Engineer: The target is an AAA+ ATPase domain-containing protein from the Terrabacteria group.

Target sequence: MKTAKILLTGPPGIGKTTVTKRLASLLGEQARGFYTEERREGGRRVGFVAITLKGKKAILAHIDFPSPLKVGRYRVNPKGLDEALEELEEALTEGGKILLVDEIGKMELLIPRFREVIEKVLSSPWPVVATVPARPIPYAEEVKKRPGFTLIEVNRANRDLLPSKLLALLTGLSGPEKQGR

Starting minibinder: DFDRARARYVEAGLDLLEGDAATFERNLRRLERAVRELARVADRLGMSPAFKRLVRRIARAWTRSARERLQ

Folding the sequences together gives this model.
Amino acid sequence: MKTAKILLTGPPGIGKTTVTKRLASLLGEQARGFYTEERREGGRRVGFVAITLKGKKAILAHIDFPSPLKVGRYRVNPKGLDEALEELEEALTEGGKILLVDEIGKMELLIPRFREVIEKVLSSPWPVVATVPARPIPYAEEVKKRPGFTLIEVNRANRDLLPSKLLALLTGLSGPEKQGR
Amino acid sequence: DFDRARARYVEAGLDLLEGDAATFERNLRRLERAVRELARVADRLGMSPAFKRLVRRIARAWTRSARERLQ
């Protein structure tokens, strides 16, 4: 039985997180994982928060976080994905869930446990929707090349329809097959 | 066509899931109409009865989730 493995790519701000959140809402209890949101103060982006689908939140990165782990101006919280990774590992043990990961990015990959858990997610028999940044990251570029992974670029033309398309792929709300080609 | 009917069905689902108590009944009626339209399109296309059962099962789950959230 083939299981959907989908990577959403695109630049910052194009809507990858919004698509992920809308898909999570549509899937309800069938989905597990996390998404990330920017944290802004006075219109300036100062950090990122990781939010699990079960609703737990933690600082992933902040300009003032007391950590030696750094990506650009942001200091990465080495514990910022603890709840997200626990939720993903629990889902892998339970089975039967659709796994959502936003994002396989530079900050997340500084946390060593993240890569370990994401390898289990990506190689699991369960459906996965993960976001990846447009800028190349060696690990994410390698994942894009794995057999069985479908890469979808998020853009202004498709982002409003992507939650519907992804739901169809994940739940079988597909239209009739095309004839003859 | 099918893609538009599915898109309206999903949009109605999201409106119900994200709506408040004041809009719940209106959103539920919109979802019920979208289910009927998608089912009619599926019938015209000769799709399996299993597809319509799936559509209705998902809509019931959305409705249940929205009710529980608003209680």
């Amino acid at each position: 039985m083939k299981t959907a493995k989908i990577l959403l790519t695109g630049p910052p701000g194009i809507g990858k997180t919004t698509v992920t959140k809308r898909l999570a809402s549509l899937l309800g209890e069938q989905a597990r994982g996390f998404y990330t949101e920017e944290r802004r103060e006075g219109g300036r982006r100062v950090g990122f928060v990781a939010i699990t689908l079960k609703g737990k939140k933690a600082i992933l990165a902040h300009i003032d976080f007391p950590s030696p782990l750094k990506v650009g101006r942001y200091r990465v919280n080495p514990k910022g994905l603890d709840e997200a990774l626990e939720e993903l590992e629990e889902a892998l043990t339970e089975g039967g869930k659709i796994l959502l990961v936003d994002e396989i990015g530079k900050m997340e990959l500084l946390i060593p446990r993240f890569r370990e858990v994401i390898e289990k997610v990506l190689s699991s028999p369960w459906p996965v929707v993960a976001t990846v940044p447009a800028r190349p990251i060696p690990y994410a570029e390698e994942v894009k090349k794995r057999p069985g992974f479908t890469l979808i670029e998020v853009n202004r033309a498709n982002r409003d329809l992507l939650p519907s398309k992804l739901l169809a792929l994940l739940t079988g709300l597909s239209g009739p097959e095309k004839q003859g080609r | 066509d099918f893609d538009r009917a599915r898109a309206r069905y999903v949009e109605a689902g999201l409106d119900l899931l994200e709506g408040d108590a004041a809009t719940f009944e209106r959103n539920l009626r919109r979802l019920e109409r979208a289910v009927r339209e998608l089912a009619r399109v599926a019938d015209r296309l000769g799709m399996s009865p299993a597809f319509k059962r799936l559509v209705r099962r998902i809509a019931r789950a959305w409705t249940r989730s929205a009710r529980e959230r608003l209680q």

Analyst: All structures and binding outcomes here are computational predictions, not measurements.

Engineer: What does Ala61Arg do in the binder's third helix?

Analyst: Predicted binding is improved. Alanine makes no steady contact, whereas arginine reaches the backbone of target Leu26 and Leu27 and hydrogen bonds to both. Its long side chain suits the carbonyls often left exposed at a helix end, which may explain the gain. This design becomes the parent for further mutations.

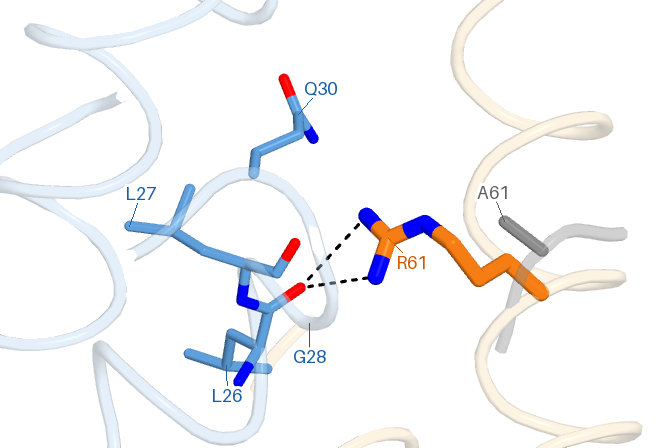
Ala61Arg near target Leu26, Leu27 and Gln30, with the old side chain gray, the new one orange and target residues blue. Dashes in these pictures mark polar contacts in a single prediction; only those that persist from model to model count as bonds in the text.

Engineer: And Met47Ile, in the binder loop before that helix?

Analyst: That gives a large predicted loss. Methionine lies against target Gly175 and Pro176, but isoleucine touches only the proline. The shorter, branched side chain probably cannot follow the target loop as far. Met47 stays.

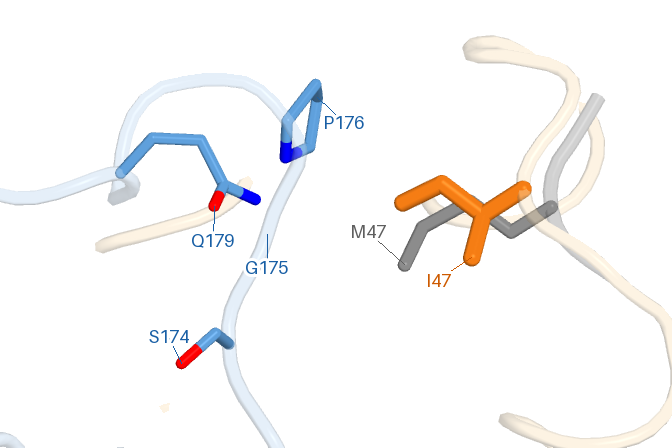
Met47Ile beside target Ser174, Gly175 and Pro176.

Engineer: How does Trp62Tyr fare in helix 3?

Analyst: It is expected to reduce affinity sharply. The parent's tryptophan rests against target Leu26 and Leu167 and hydrogen bonds to the Leu26 backbone. With tyrosine, the binder cannot be placed reliably. A smaller ring with its donor in a different position may be unable to do both jobs.

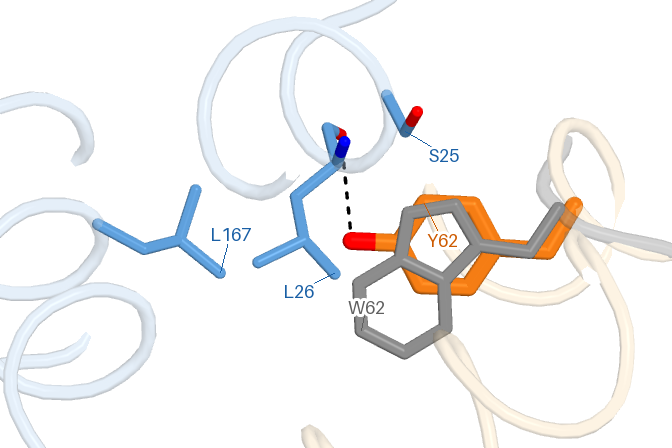
Trp62Tyr with target Ser25, Leu26 and Leu167.

Engineer: What about Tyr9Lys/Val10Ser/Leu14Gln in helix 1?

Analyst: Predicted binding is greatly reduced. In the parent, Tyr9 only grazes target Leu173, Val10 meets target Leu26 and Ser164, and Leu14 meets target Arg22 and Leu26. The new design has no dependable binding arrangement. Polar replacements plausibly strip the nonpolar cover from Leu26, though no single mutation can be blamed.

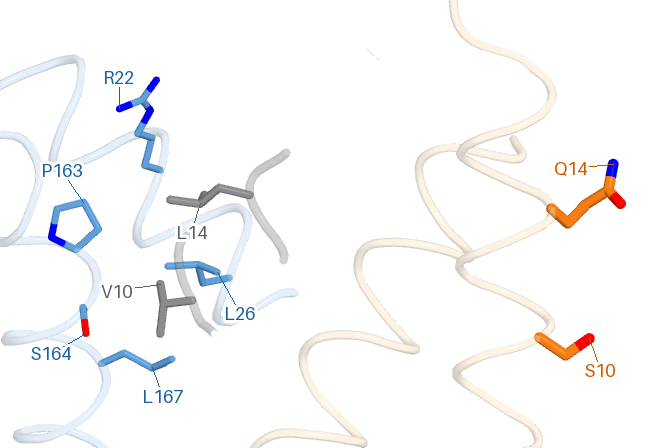
Val10Ser/Leu14Gln overlaid on the parent's pose, near target Arg22, Leu26 and Ser164.

Engineer: What happens with Trp62Phe?

Analyst: There is a predicted loss. Phenylalanine still touches target Leu26, but it loses target Leu167 and has no donor for the backbone hydrogen bond. Together with the tyrosine result, this suggests that the site favors tryptophan's broad ring and the placement of its NH group. The binder keeps Trp62.

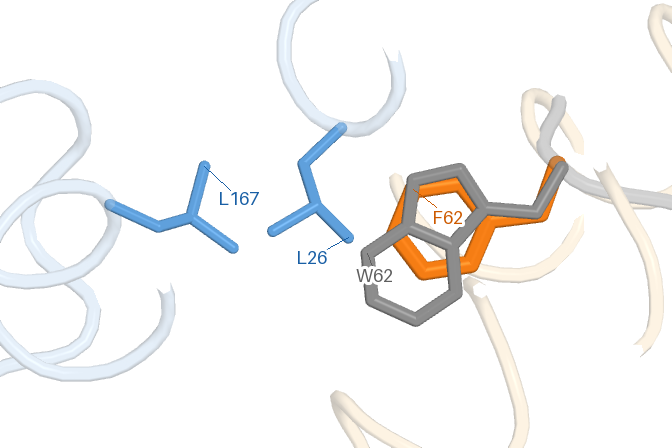
Trp62Phe beside target Leu26 and Leu167.

Engineer: And the combination Arg6Leu/Val10Ile/Trp62Phe?

Analyst: Expected affinity falls steeply. The parent's Arg6 lies along target Ala168 and Leu173 and hydrogen bonds to the latter's backbone, while its Val10 and Trp62 both touch target Leu26. No trustworthy complex emerges for this design. Trp62Phe is unfavorable alone, but the effects of the other two cannot be separated.

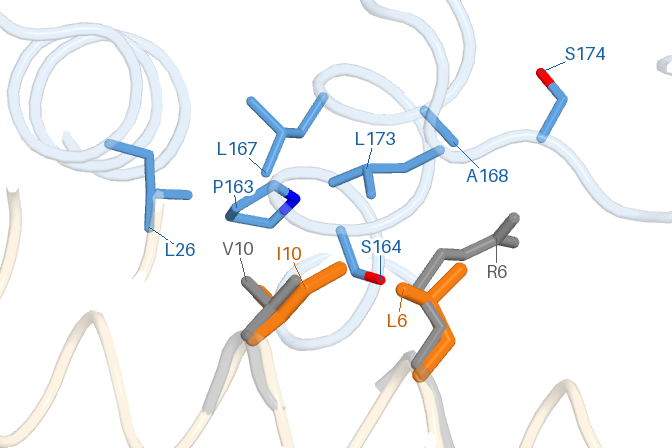
Arg6Leu/Val10Ile overlaid on the parent's pose, near target Leu26, Ser164, Ala168 and Leu173.

Engineer: What does Phe2His do at the start of helix 1?

Analyst: It brings a large predicted loss. Phenylalanine sits against target Ser174 and Gly175. Histidine still touches Gly175 and adds hydrogen bonds to the target backbone at Leu173, Ser174 and Gly175. The contacts alone do not explain the loss; perhaps these bonds merely replace ones to water. Phe2 remains.

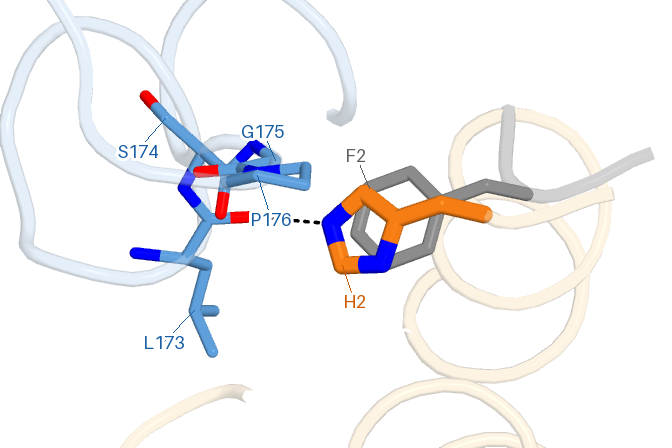
Phe2His alongside target Leu173, Ser174 and Gly175.

Engineer: How about Ile58Leu in helix 3?

Analyst: This is expected to enhance affinity. Both side chains touch target Leu173, and binder Arg61 loses its hydrogen bond to the backbone of target Leu26, so the contacts offer no clear reason. Leucine generally suits a helix better than isoleucine, which may contribute. The parent now carries Ala61Arg/Ile58Leu.

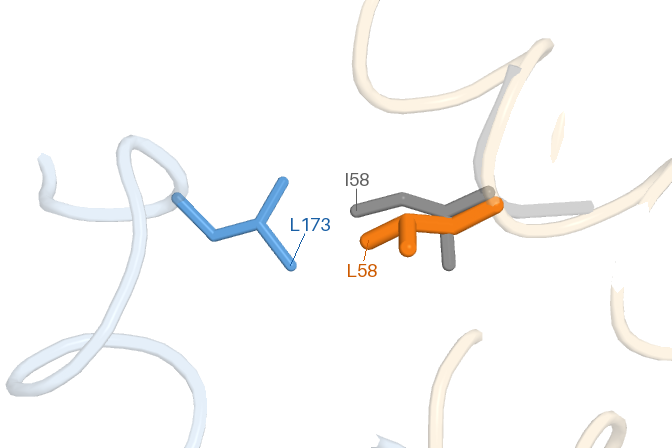
Ile58Leu next to target Leu173.

Engineer: What comes of Arg6Leu/Leu14Gln/Leu17His?

Analyst: Predicted binding drops heavily. In the parent, Arg6 contacts target Ala168 and Leu173, Leu14 contacts target Arg22 and Leu26, and Leu17 contacts target Ser25 and Leu26. The new contacts are too uncertain to describe. Making both leucines more polar may spoil the patch around Leu26, but this design isolates none of its mutations.

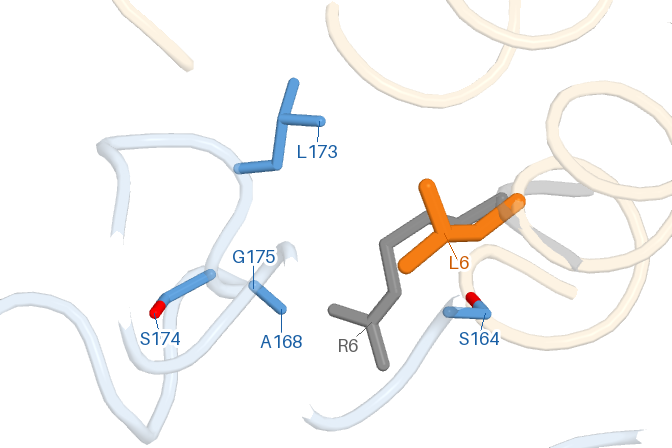
Arg6Leu overlaid on the parent's pose, near target Ser164, Ala168 and Leu173.

Engineer: And Leu54Arg in helix 3?

Analyst: Predicted binding is reduced. Leucine covers target Gly172 and Leu173; arginine touches Gly172 and hydrogen bonds to its backbone but gives up Leu173. Binder Leu58 also shifts from target Leu173 to Leu167, and binder Glu18 loses its salt bridge to target Arg22. The added bond apparently does not repay these changes, so Leu54 stays.

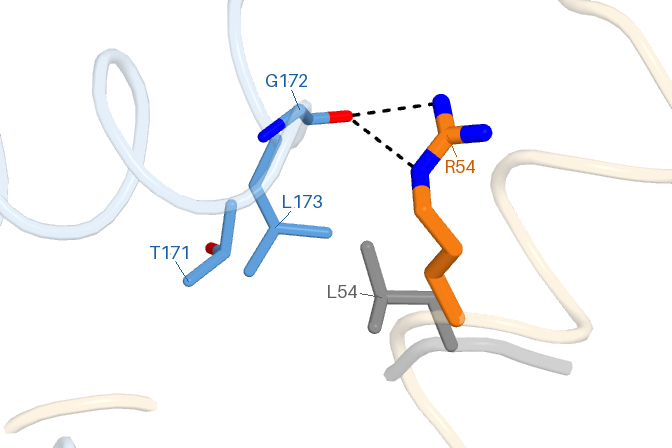
Leu54Arg beside target Thr171, Gly172 and Leu173.

Engineer: What is the effect of Leu14Met in helix 1?

Analyst: The result is a large predicted loss. Methionine touches target Arg22 and Leu26 just as leucine does, and binder Arg61 gains contact with target Gln30, so the contacts leave this unexplained. Methionine's flexibility may make it costlier to hold in place. The parent keeps leucine.

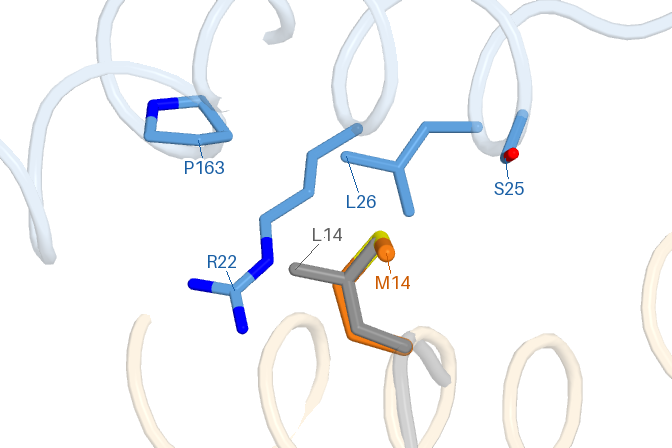
Leu14Met with target Arg22, Ser25 and Leu26.

Engineer: How does Arg6Leu/Leu45Ser/Phe51Ile fare, with a mutation in each helix?

Analyst: It yields a predicted gain and becomes the parent. Binder Leu6 keeps contact with target Leu173, without arginine's hydrogen bond or its contact with target Ala168. Ser45 lets go of target Pro176, and Ile51 touches Leu173 as phenylalanine did. Elsewhere, binder Phe2 gains Leu173, binder Leu58 loses it, and binder Leu54 trades target Gly172 for Thr171.

Nonpolar side chains may now fit better around Leu173, but the credit belongs to the set. Arg6Leu also appears in two unfavorable combinations, so a poor group result need not rule out each member.

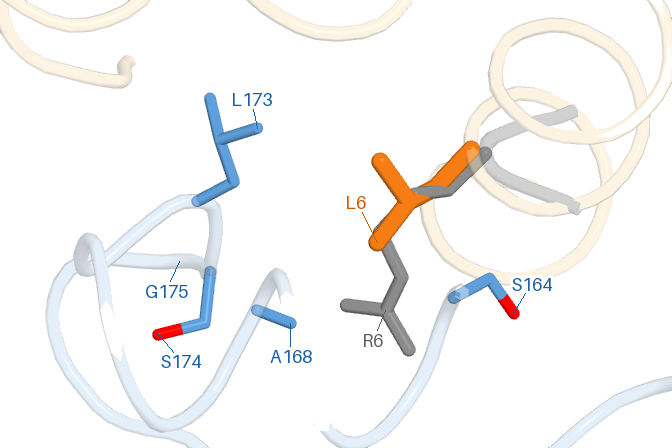
Arg6Leu near target Ser164, Ala168 and Leu173.

Engineer: What about Tyr9Asn/Glu18Lys/Ile51Met?

Analyst: Affinity is expected to fall sharply. The parent's Tyr9 brushes target Leu173, its Ile51 rests on that residue, and its Glu18 forms a salt bridge with target Arg22. This design finds no convincing placement. Lysine would put a positive charge beside Arg22, a plausible penalty, though the other mutations may also matter.

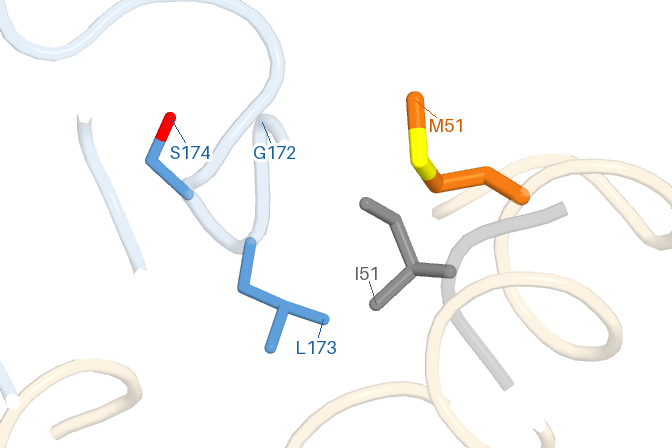
Ile51Met overlaid on the parent's pose, beside target Gly172, Leu173 and Ser174.

Engineer: What does Leu17Val do in helix 1?

Analyst: Predicted binding is strongly reduced. Leucine spans target Ser25 and Leu26, while valine reaches only Ser25. The salt bridge from binder Glu18 to target Arg22 also disappears. Valine seems too short to help cover Leu26.

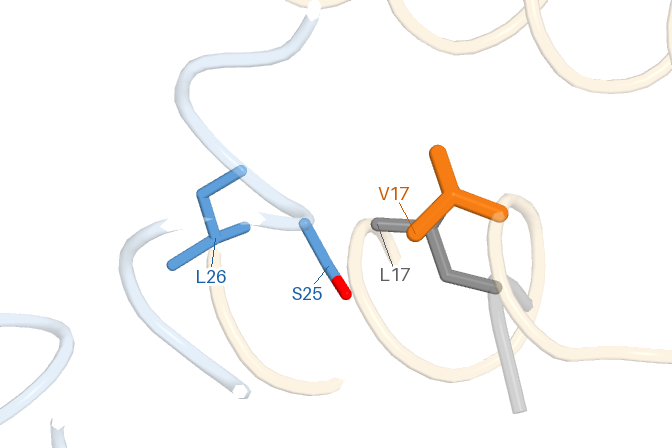
Leu17Val beside target Ser25 and Leu26.

Engineer: And Leu17Tyr at the same position?

Analyst: That also gives a large predicted loss. Where leucine fits against target Ser25 and Leu26, tyrosine leaves the binder's position uncertain. Its ring may be too bulky. With both a smaller and a larger replacement faring poorly, the site appears to select for leucine's shape.

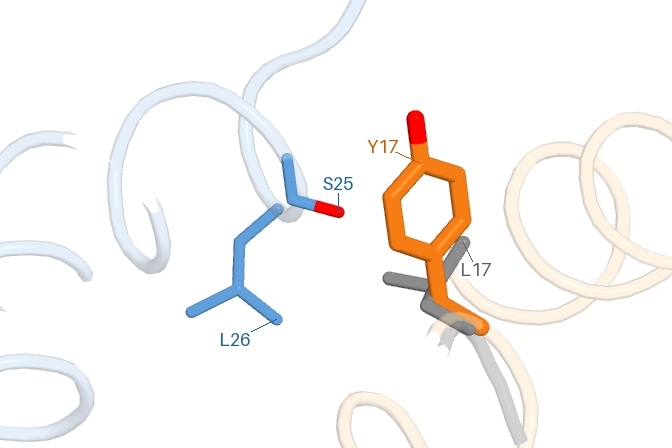
Leu17Tyr beside target Ser25 and Leu26.

Engineer: How about Leu14Glu?

Analyst: It is expected to reduce affinity greatly. Leucine lies against target Arg22 and Leu26, and although glutamate could in principle pair with the arginine, no reliable complex is predicted. A charge probably suits this nonpolar contact badly, and the methionine result suggests that shape matters too. Leu14 stays.

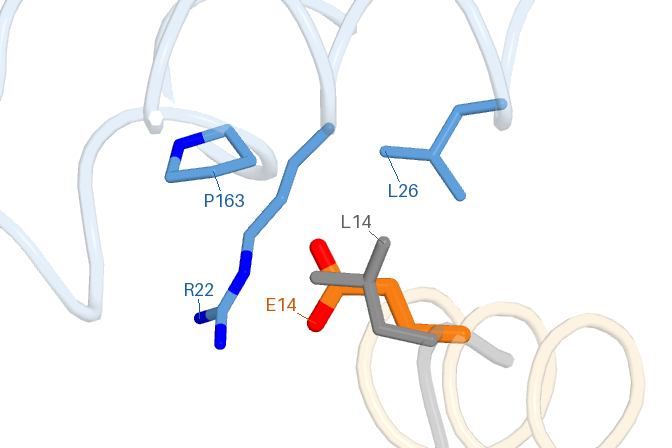
Leu14Glu near target Arg22, Leu26 and Pro163.

Engineer: Which design comes out best overall?

Analyst: The one carrying Arg6Leu/Leu45Ser/Phe51Ile/Ile58Leu/Ala61Arg. Its predicted binding is greatly improved over the start, and its interface is modelled with confidence.

Final sequence: DFDRALARYVEAGLDLLEGDAATFERNLRRLERAVRELARVADRSGMSPAIKRLVRRLARRWTRSARERLQ

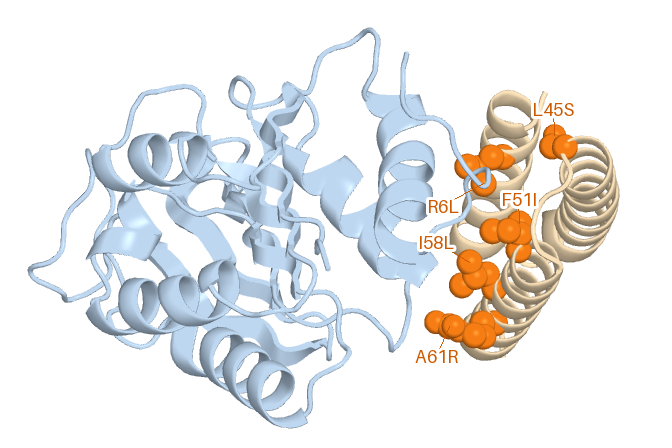
The whole final complex, with the target pale blue, the binder pale orange and side chains that differ from the start as orange spheres.

Engineer: So what does this target want from a binder?

Analyst: The predictions favor well-fitted nonpolar cover on two target leucines. Binder Val10, Leu14, Leu17 and Trp62 surround target Leu26. Leucine is preferred at 14 and 17, and tryptophan at 62, where it also reaches target Leu167 and bonds to the Leu26 backbone. Beside them, the binder's acidic Glu18 pairs with target Arg22.

Target Leu173 is covered by binder Phe2, Leu6, Ile51 and Leu54, while the binder's long Met47 reaches target Gly175 and Pro176. Leucine at binder position 58 and arginine at 61 each bring a predicted gain, although neither keeps a steady contact in the final complex.

The predictions argue against smaller rings at 62, isoleucine at 47, resizing 17, methionine or glutamate at 14, and trading nonpolar side chains for hydrogen bonding ones at 2 or 54.